Interviewer: What is the target?

Designer: An acyl carrier protein from Cohnella, or possibly one domain of it. Proteins of this family carry growing acyl chains between enzymes.

Interviewer: And the site? Here are the sequences.

Target: MTHSDRNEIMKRLKAKIAELVDSPELAERLDVHGSIQEAGVDSILTINLLVYIEEAFDVTFCDEELDIDHFATVSQIADCIAGKKAVGAR

Starting binder, a 64-residue minibinder: PSDKEMLEFLLDILRNYPIESEETLYAIMSIVDEIGERNPDDEEIRRIVKEIYKEIFRHLRGLR

Predicted complex (target, then binder):
């Protein structure tokens, strides 16, 4: 169940990244442990991705979380989203 | 104006004025990225660049 939720988050992230970089094949090919910057997600696209995440997953990033090093891979982003949803449920 | 002075000016604009155009926000971010890239070892510039990213994020959030 928990890894199923995380897999769904990662699928949605890969699809959005593929859209942002205009590379539809990345929706399936993107390595969730690989650098999204190397896949074409620059600083501008990272900001767009974060705006999408807040709306799509109903989470809010604080200032400390807006460090670009925090968002290097799809796996890291998915863990962050899952953690925020668990804390926010309290 | 120096790179630091330009960044401080852009940060002040973002904090005090609504920017209603995504194109303008992305243009600002492109300028800020370039300044950051040419000053990789300047901690003060890096700090201001991060503040600008946060302000641009807040503006983009407000446009949605």
């Amino acid at each position: 169940m928990t890894h199923s939720d995380r897999n769904e988050i990662m699928k949605r992230l890969k699809a959005k990244i593929a859209e942002l970089v205009d590379s539809p094949e990345l929706a399936e090919r993107l390595d969730v442990h690989g650098s999204i910057q190397e896949a074409g997600v620059d600083s501008i696209l990272t900001i767009n991705l974060l705006v999408y995440i807040e709306e799509a997953f109903d989470v809010t990033f604080c200032d400390e979380e807006l460090d670009i090093d925090h968002f290097a891979t799809v796996s890291q982003i998915a863990d962050c989203i899952a953690g925020k949803k668990a804390v926010g449920a309290r | 104006p120096s790179d630091k002075e330009m960044l401080e000016f852009l940060l002040d604009i973002l904090r005090n004025y609504p920017i209603e155009s995504e194109e303008t926000l992305y243009a600002i971010m492109s300028i800020v990225d370039e300044i950051g890239e040419r000053n990789p070892d300047d901690e003060e510039i890096r700090r201001i660049v991060k503040e600008i990213y946060k302000e641009i994020f807040r503006h983009l959030r407000g446009l949605r």

Designer: The site is a mostly helical stretch of the target from Asp42 to Asp69. It includes nonpolar side chains such as Ile44, Ile47, Leu50, Val51 and Leu66, and acidic ones such as Glu54, Asp63 and Asp67. The binder faces it with its second and third helices. Every structure and binding effect here is computed, not measured.

Interviewer: Can you tell me whether Y53F improves or worsens binding to the target?

Designer: It is predicted to improve it. The binder's Tyr53, on helix 3, rests against the target's Ser43. Phenylalanine instead settles among Thr46, Ile47, Leu50 and Ile68, probably because a ring without a hydroxyl is easier to bury there. The binder's Asp33 also gains a hydrogen bond to Ser43, and its Ile56 meets Ile47. This mutant becomes the working design.

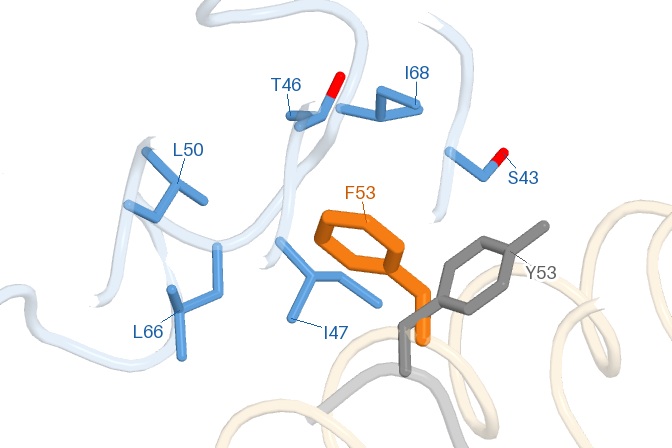
Y53F near the target's Thr46, Ile47, Leu50 and Ile68, with the old side chain gray, the new one orange and target residues blue. Throughout, dashed lines are the polar contacts of just the one model drawn; the description keeps to bonds found in a majority of the models.

Interviewer: Weaker or stronger: the binder with F57L?

Designer: Much weaker, by prediction. One helical turn along, the binder's Phe57 spans the target's Leu50, Val51, Glu54 and Leu66. Leucine keeps Leu50 and Leu66 and picks up Ile47, as does the binder's Tyr26, but it loses Val51 and Glu54. It seems to cover this surface less well than a flat ring, so Phe57 stays.

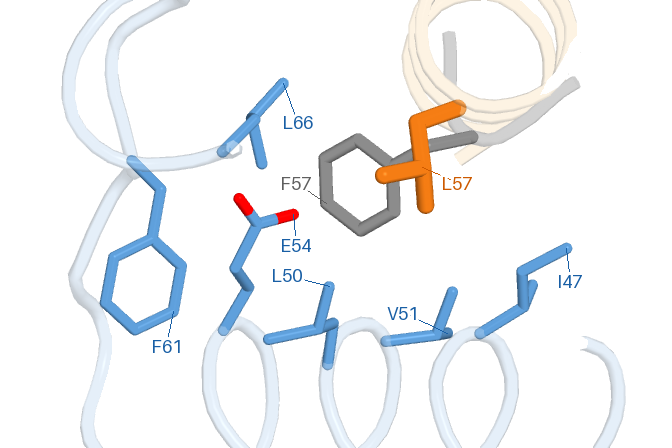
F57L beside the target's Ile47, Leu50, Val51, Glu54 and Leu66.

Interviewer: Would F57W likely compromise the binder's hold on the target?

Designer: Yes, the modelled hold loosens. Tryptophan keeps all of phenylalanine's partners and adds the target's Ile47, so the contacts alone don't explain it. The larger ring may fit awkwardly. We keep phenylalanine.

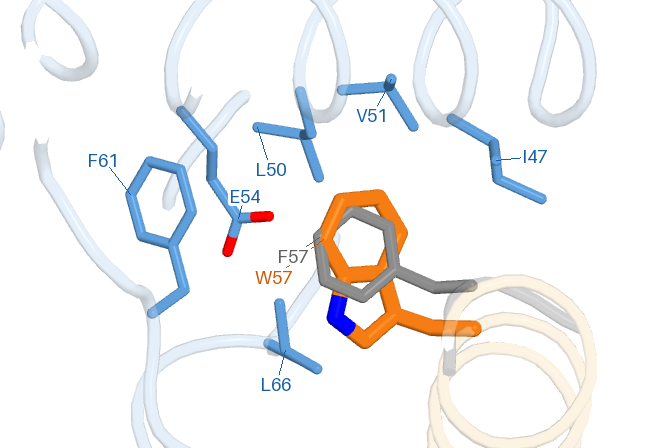
F57W with the target's Ile47, Leu50, Val51, Glu54 and Leu66.

Interviewer: Would ordering S30A give me a better binder than I have now?

Designer: No, expect an equivalent one. The binder's Ser30, on helix 2, only grazes the target's Ile44, and alanine makes no lasting contact. There seems to be little to lose here, and the change is set aside.

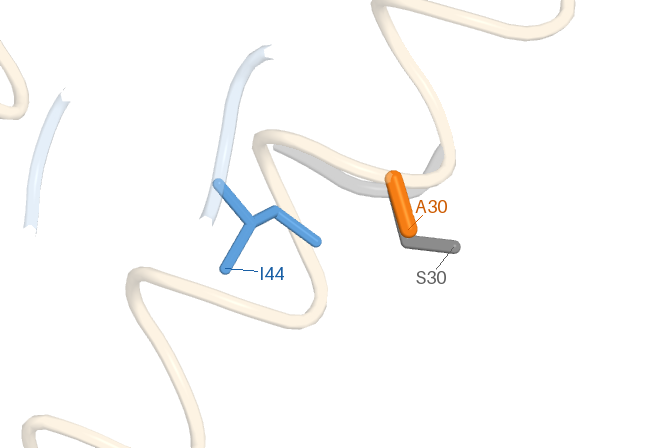
S30A near the target's Ile44.

Interviewer: Explain how L60M changes binding.

Designer: It boosts predicted binding. At binder position 60, late in helix 3, leucine and methionine both lie against the target's Ile47, so no new partner accounts for the gain. Methionine's unbranched, flexible chain may follow the surface more closely. It joins Phe53 in the working design.

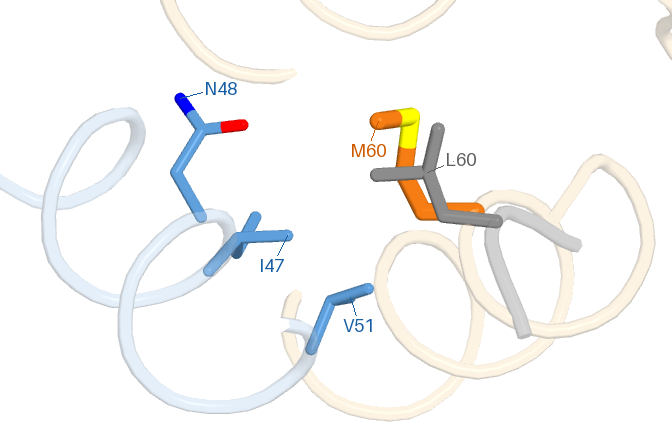
L60M near the target's Ile47, Asn48 and Val51.

Interviewer: Does I48L improve or worsen binding?

Designer: Neither; it looks neutral in the predictions. Binder position 48 is on helix 3, but neither side chain stays in touch with the target. Ile48 remains.

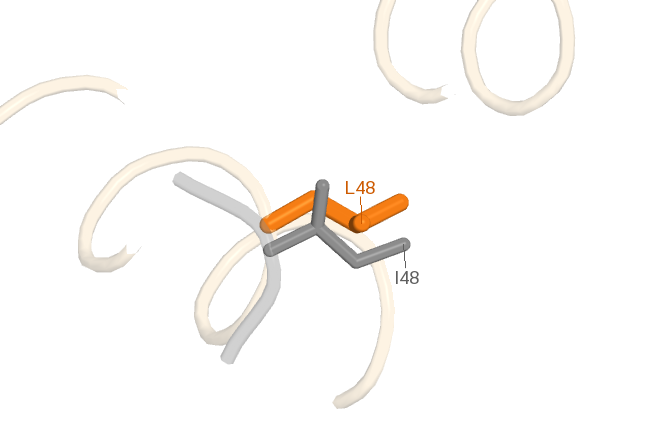
I48L, with no target residue close enough to draw.

Interviewer: Weaker or stronger with Y26K, F53Y and F57H together?

Designer: Far weaker, as modelled. On helix 2, Lys26 keeps Tyr26's contact with the target's Ile44 but not its hydrogen bond to Asn48. Tyr53 retains only Ile68 from phenylalanine's pocket. His57 touches Ile47 and Leu66 and hydrogen-bonds to Glu54, but leaves Leu50 and Val51.

The binder's Lys50 and Arg58 also lose salt bridges to the target's Asp69 and Asp63, and new contacts from its Glu22, Lys54 and Arg64 don't compensate. More polar rings probably suit this greasy patch poorly, though the blame can't be divided among the changes. None is kept.

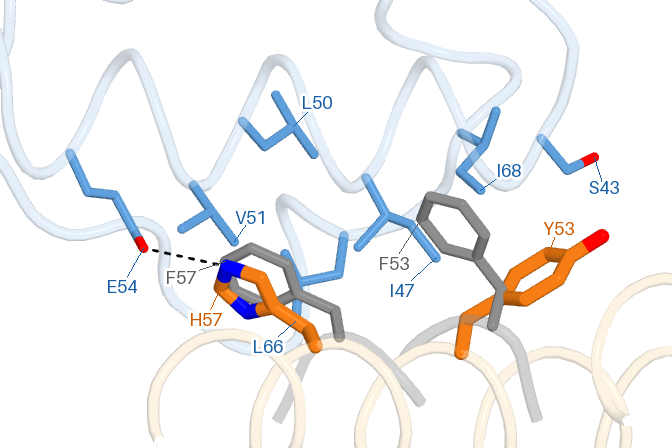
F57H and F53Y among the target's Ile47, Leu50, Val51, Glu54, Leu66 and Ile68.

Interviewer: Is F53A likely to compromise the hold?

Designer: Yes, it is predicted to. The binder's Phe53 fills the space among the target's Thr46, Ile47, Leu50 and Ile68, whereas alanine just brushes Ile47. The binder's Phe57 gains contact with Ile47, but the pocket is presumably left underfilled. Taken with the tyrosine result, this suggests position 53 needs both bulk and nonpolar character. Phe53 stays.

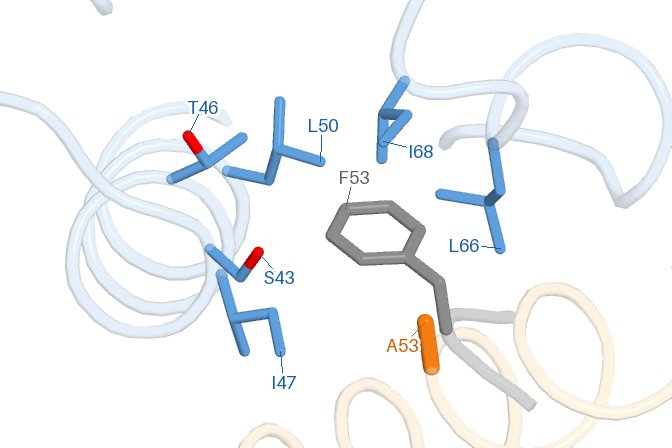
F53A facing the target's Thr46, Ile47, Leu50 and Ile68.

Interviewer: Would ordering E34R, I45L and G62R together get me a better binder?

Designer: Yes, according to the predictions. Binder position 34 is on helix 2, and 45 and 62 are on helix 3. None contacts the target steadily before or after, so the contacts offer no explanation. Added positive charge may suit an acidic target, and replacing glycine may steady the helix, but no change can be credited alone. All three enter the working design.

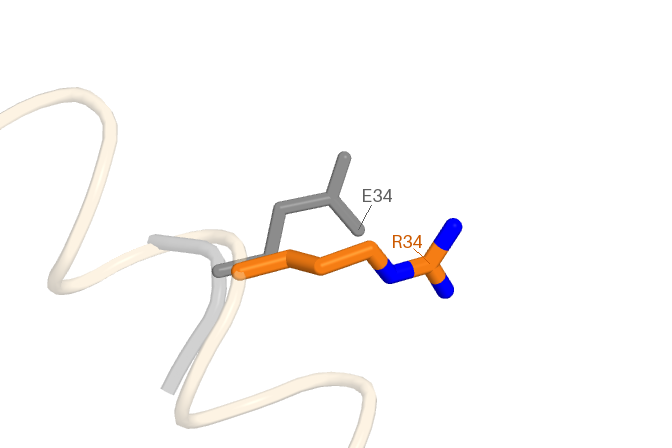
E34R, with no target residue within drawing range.

Interviewer: Briefly, how do D33Q, I56L and R58V together change binding?

Designer: They sharply erode predicted binding. On helix 2, Asp33's hydrogen bond to the target's Ser43 gives way to a glutamine that skims Asp42, Ser43 and Ile44. On helix 3, Leu56 meets Ile47 as isoleucine does, while Val58 cannot replace Arg58's salt bridge to Asp63. The binder's Met29 also slips off Ser43. The lost polar links are plausible causes, though neither is isolated here. The working design stands.

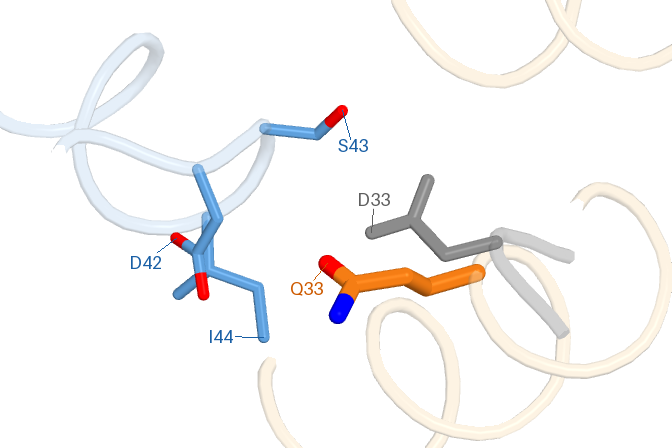
D33Q next to the target's Asp42, Ser43 and Ile44.

Interviewer: Can you tell me whether R61Q improves or worsens binding?

Designer: It worsens it in the model. The binder's Arg61, toward the end of helix 3, forms a salt bridge with the target's Glu54 and a hydrogen bond to the backbone of the target's Phe61. Glutamine manages only a hydrogen bond to Glu54. Arginine's charge and reach both seem useful, so it stays.

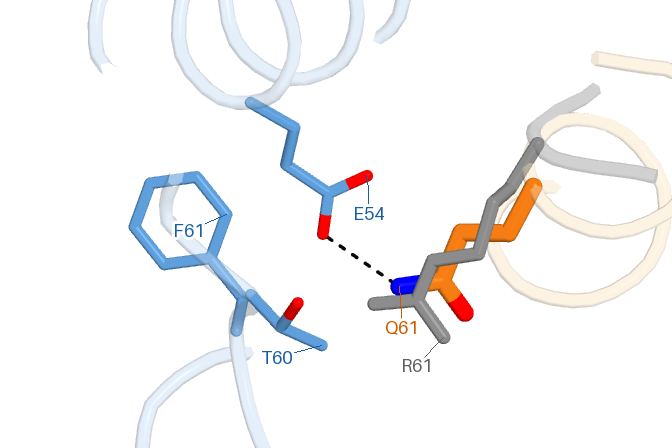
R61Q near the target's Glu54, Thr60 and Phe61.

Interviewer: Weaker or stronger: the mutant with M29H, R46Y and R58N?

Designer: Weaker, by prediction. The binder's Met29, on helix 2, lies across the target's Ser43, Ile44 and Ile47. Histidine keeps Ile44, gives up Ile47 and hydrogen-bonds to Ser43, while the binder's Asp33 loses its own bond to that serine. Tyr46 gains a hydrogen bond to Asp69, where Arg46 has no steady contact, and Phe57 reaches Ile47. Asn58, though, only brushes Asp63 and Leu66, with no salt bridge.

Again a setback comes with losing the links to Ser43 and Asp63, although the causes remain entangled. We drop all three changes.

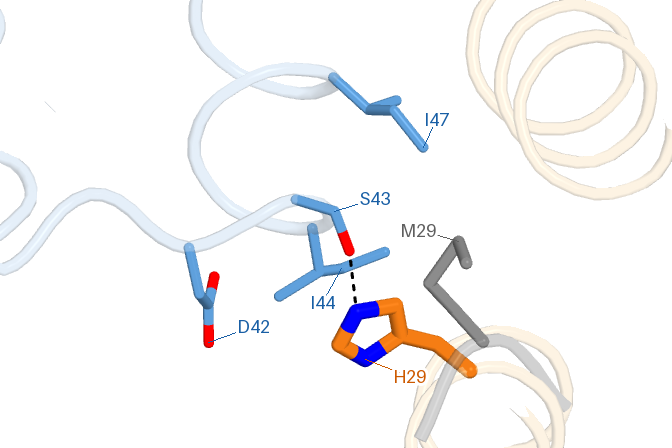
M29H beside the target's Ser43, Ile44 and Ile47.

Interviewer: Would D33S likely compromise the hold?

Designer: Yes, a weaker hold is expected. The binder's Asp33 hydrogen-bonds to the target's Ser43, and the shorter serine hardly reaches it. Since this change comes alone, it is better evidence that the bond matters. Glutamine doesn't make that bond either, so polarity by itself seems insufficient. Asp33 is retained.

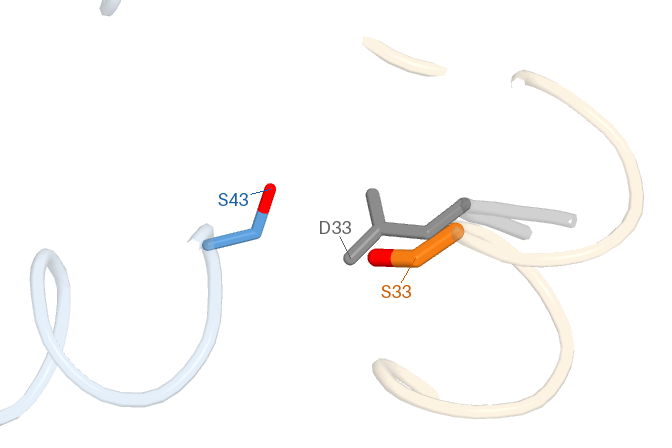
D33S opposite the target's Ser43.

Interviewer: Would ordering I56T give me a better binder?

Designer: Yes, a better one as computed. On helix 3, threonine touches the target's Ile47 just as isoleucine does. The differences lie nearby: the binder's Phe53 gains Leu66 and its Phe57 gains Ile47, while Met29 leaves Ser43 and Asp33 comes near the like-charged Asp42. A smaller side chain may let the rings seat better, outweighing those costs. Thr56 goes into the working design.

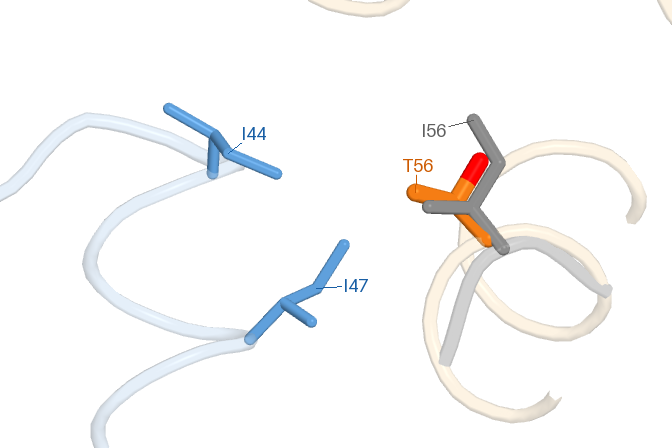
I56T near the target's Ile44 and Ile47.

Interviewer: What does M60E do to binding?

Designer: It erodes it, the predictions say. In the working design, Met60 now touches the target's Ile44, Ile47 and Val51. Glutamate loses Ile44 and puts a charge against the others, where burying it is probably costly. The binder's Asp33 is no longer close to the target's Asp42, but that relief apparently isn't enough. Met60 stays.

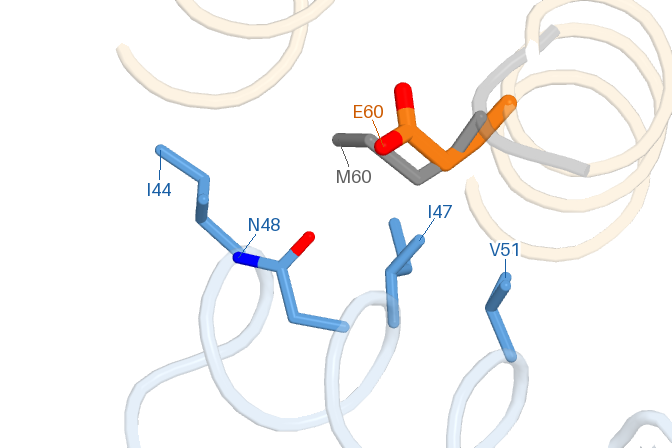
M60E among the target's Ile44, Ile47, Asn48 and Val51.

Interviewer: On this working design, does F57W improve or worsen binding?

Designer: It greatly worsens predicted binding. Compared with the binder's Phe57, tryptophan keeps the target's Ile47, Leu50, Glu54 and Leu66 but trades Val51 for Phe61. The binder's Met60 also loses Ile44 and Val51, which suggests the larger ring disturbs its neighbor's packing. Tryptophan falls short in both settings, and Phe57 stays.

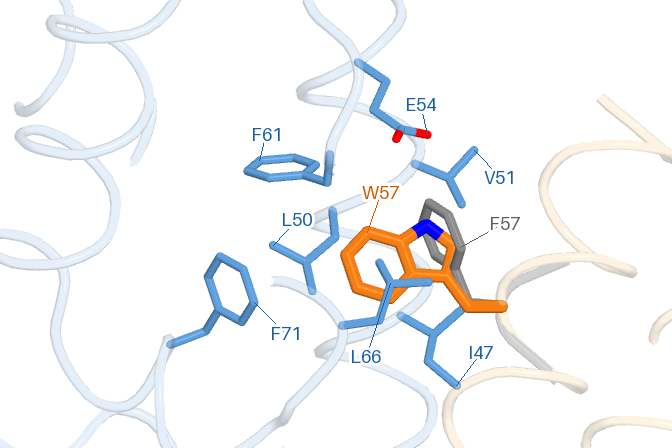
F57W with the target's Ile47, Leu50, Val51, Glu54, Phe61 and Leu66.

Interviewer: Which design comes out best overall?

Designer: The one carrying E34R, I45L, Y53F, I56T, L60M and G62R. It is predicted to bind far better than the starting binder, with a confidently modelled interface.

Its sequence: PSDKEMLEFLLDILRNYPIESEETLYAIMSIVDRIGERNPDDEELRRIVKEIFKETFRHMRRLR

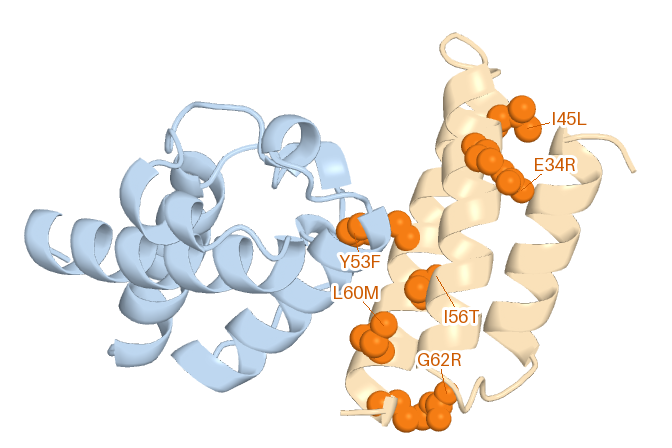
The whole final complex, with the target pale blue, the binder pale orange and side chains that differ from the start as orange spheres.

Interviewer: So what does this target want from a binder?

Designer: The predictions favor close nonpolar packing around the target's Ile47, Leu50, Val51 and Leu66. That means phenylalanine at binder positions 53 and 57, flexible methionine at 60 and the smaller threonine at 56. The binder's Tyr26 and Met29 cover the target's Ile44, though neither is tested alone.

Around that core, they favor Asp33 bonding to the target's Ser43 and Arg61 pairing with its Glu54. The binder's Arg46, Lys50 and Arg58 meet the acidic rim at Asp69, Asp67 and Asp63, with their individual worth less certain.

They disfavor tyrosine or alanine at binder position 53, leucine or tryptophan at 57, glutamate at 60, and giving up the polar links at 33 and 61. In these models, a larger side chain is no substitute for one that fits.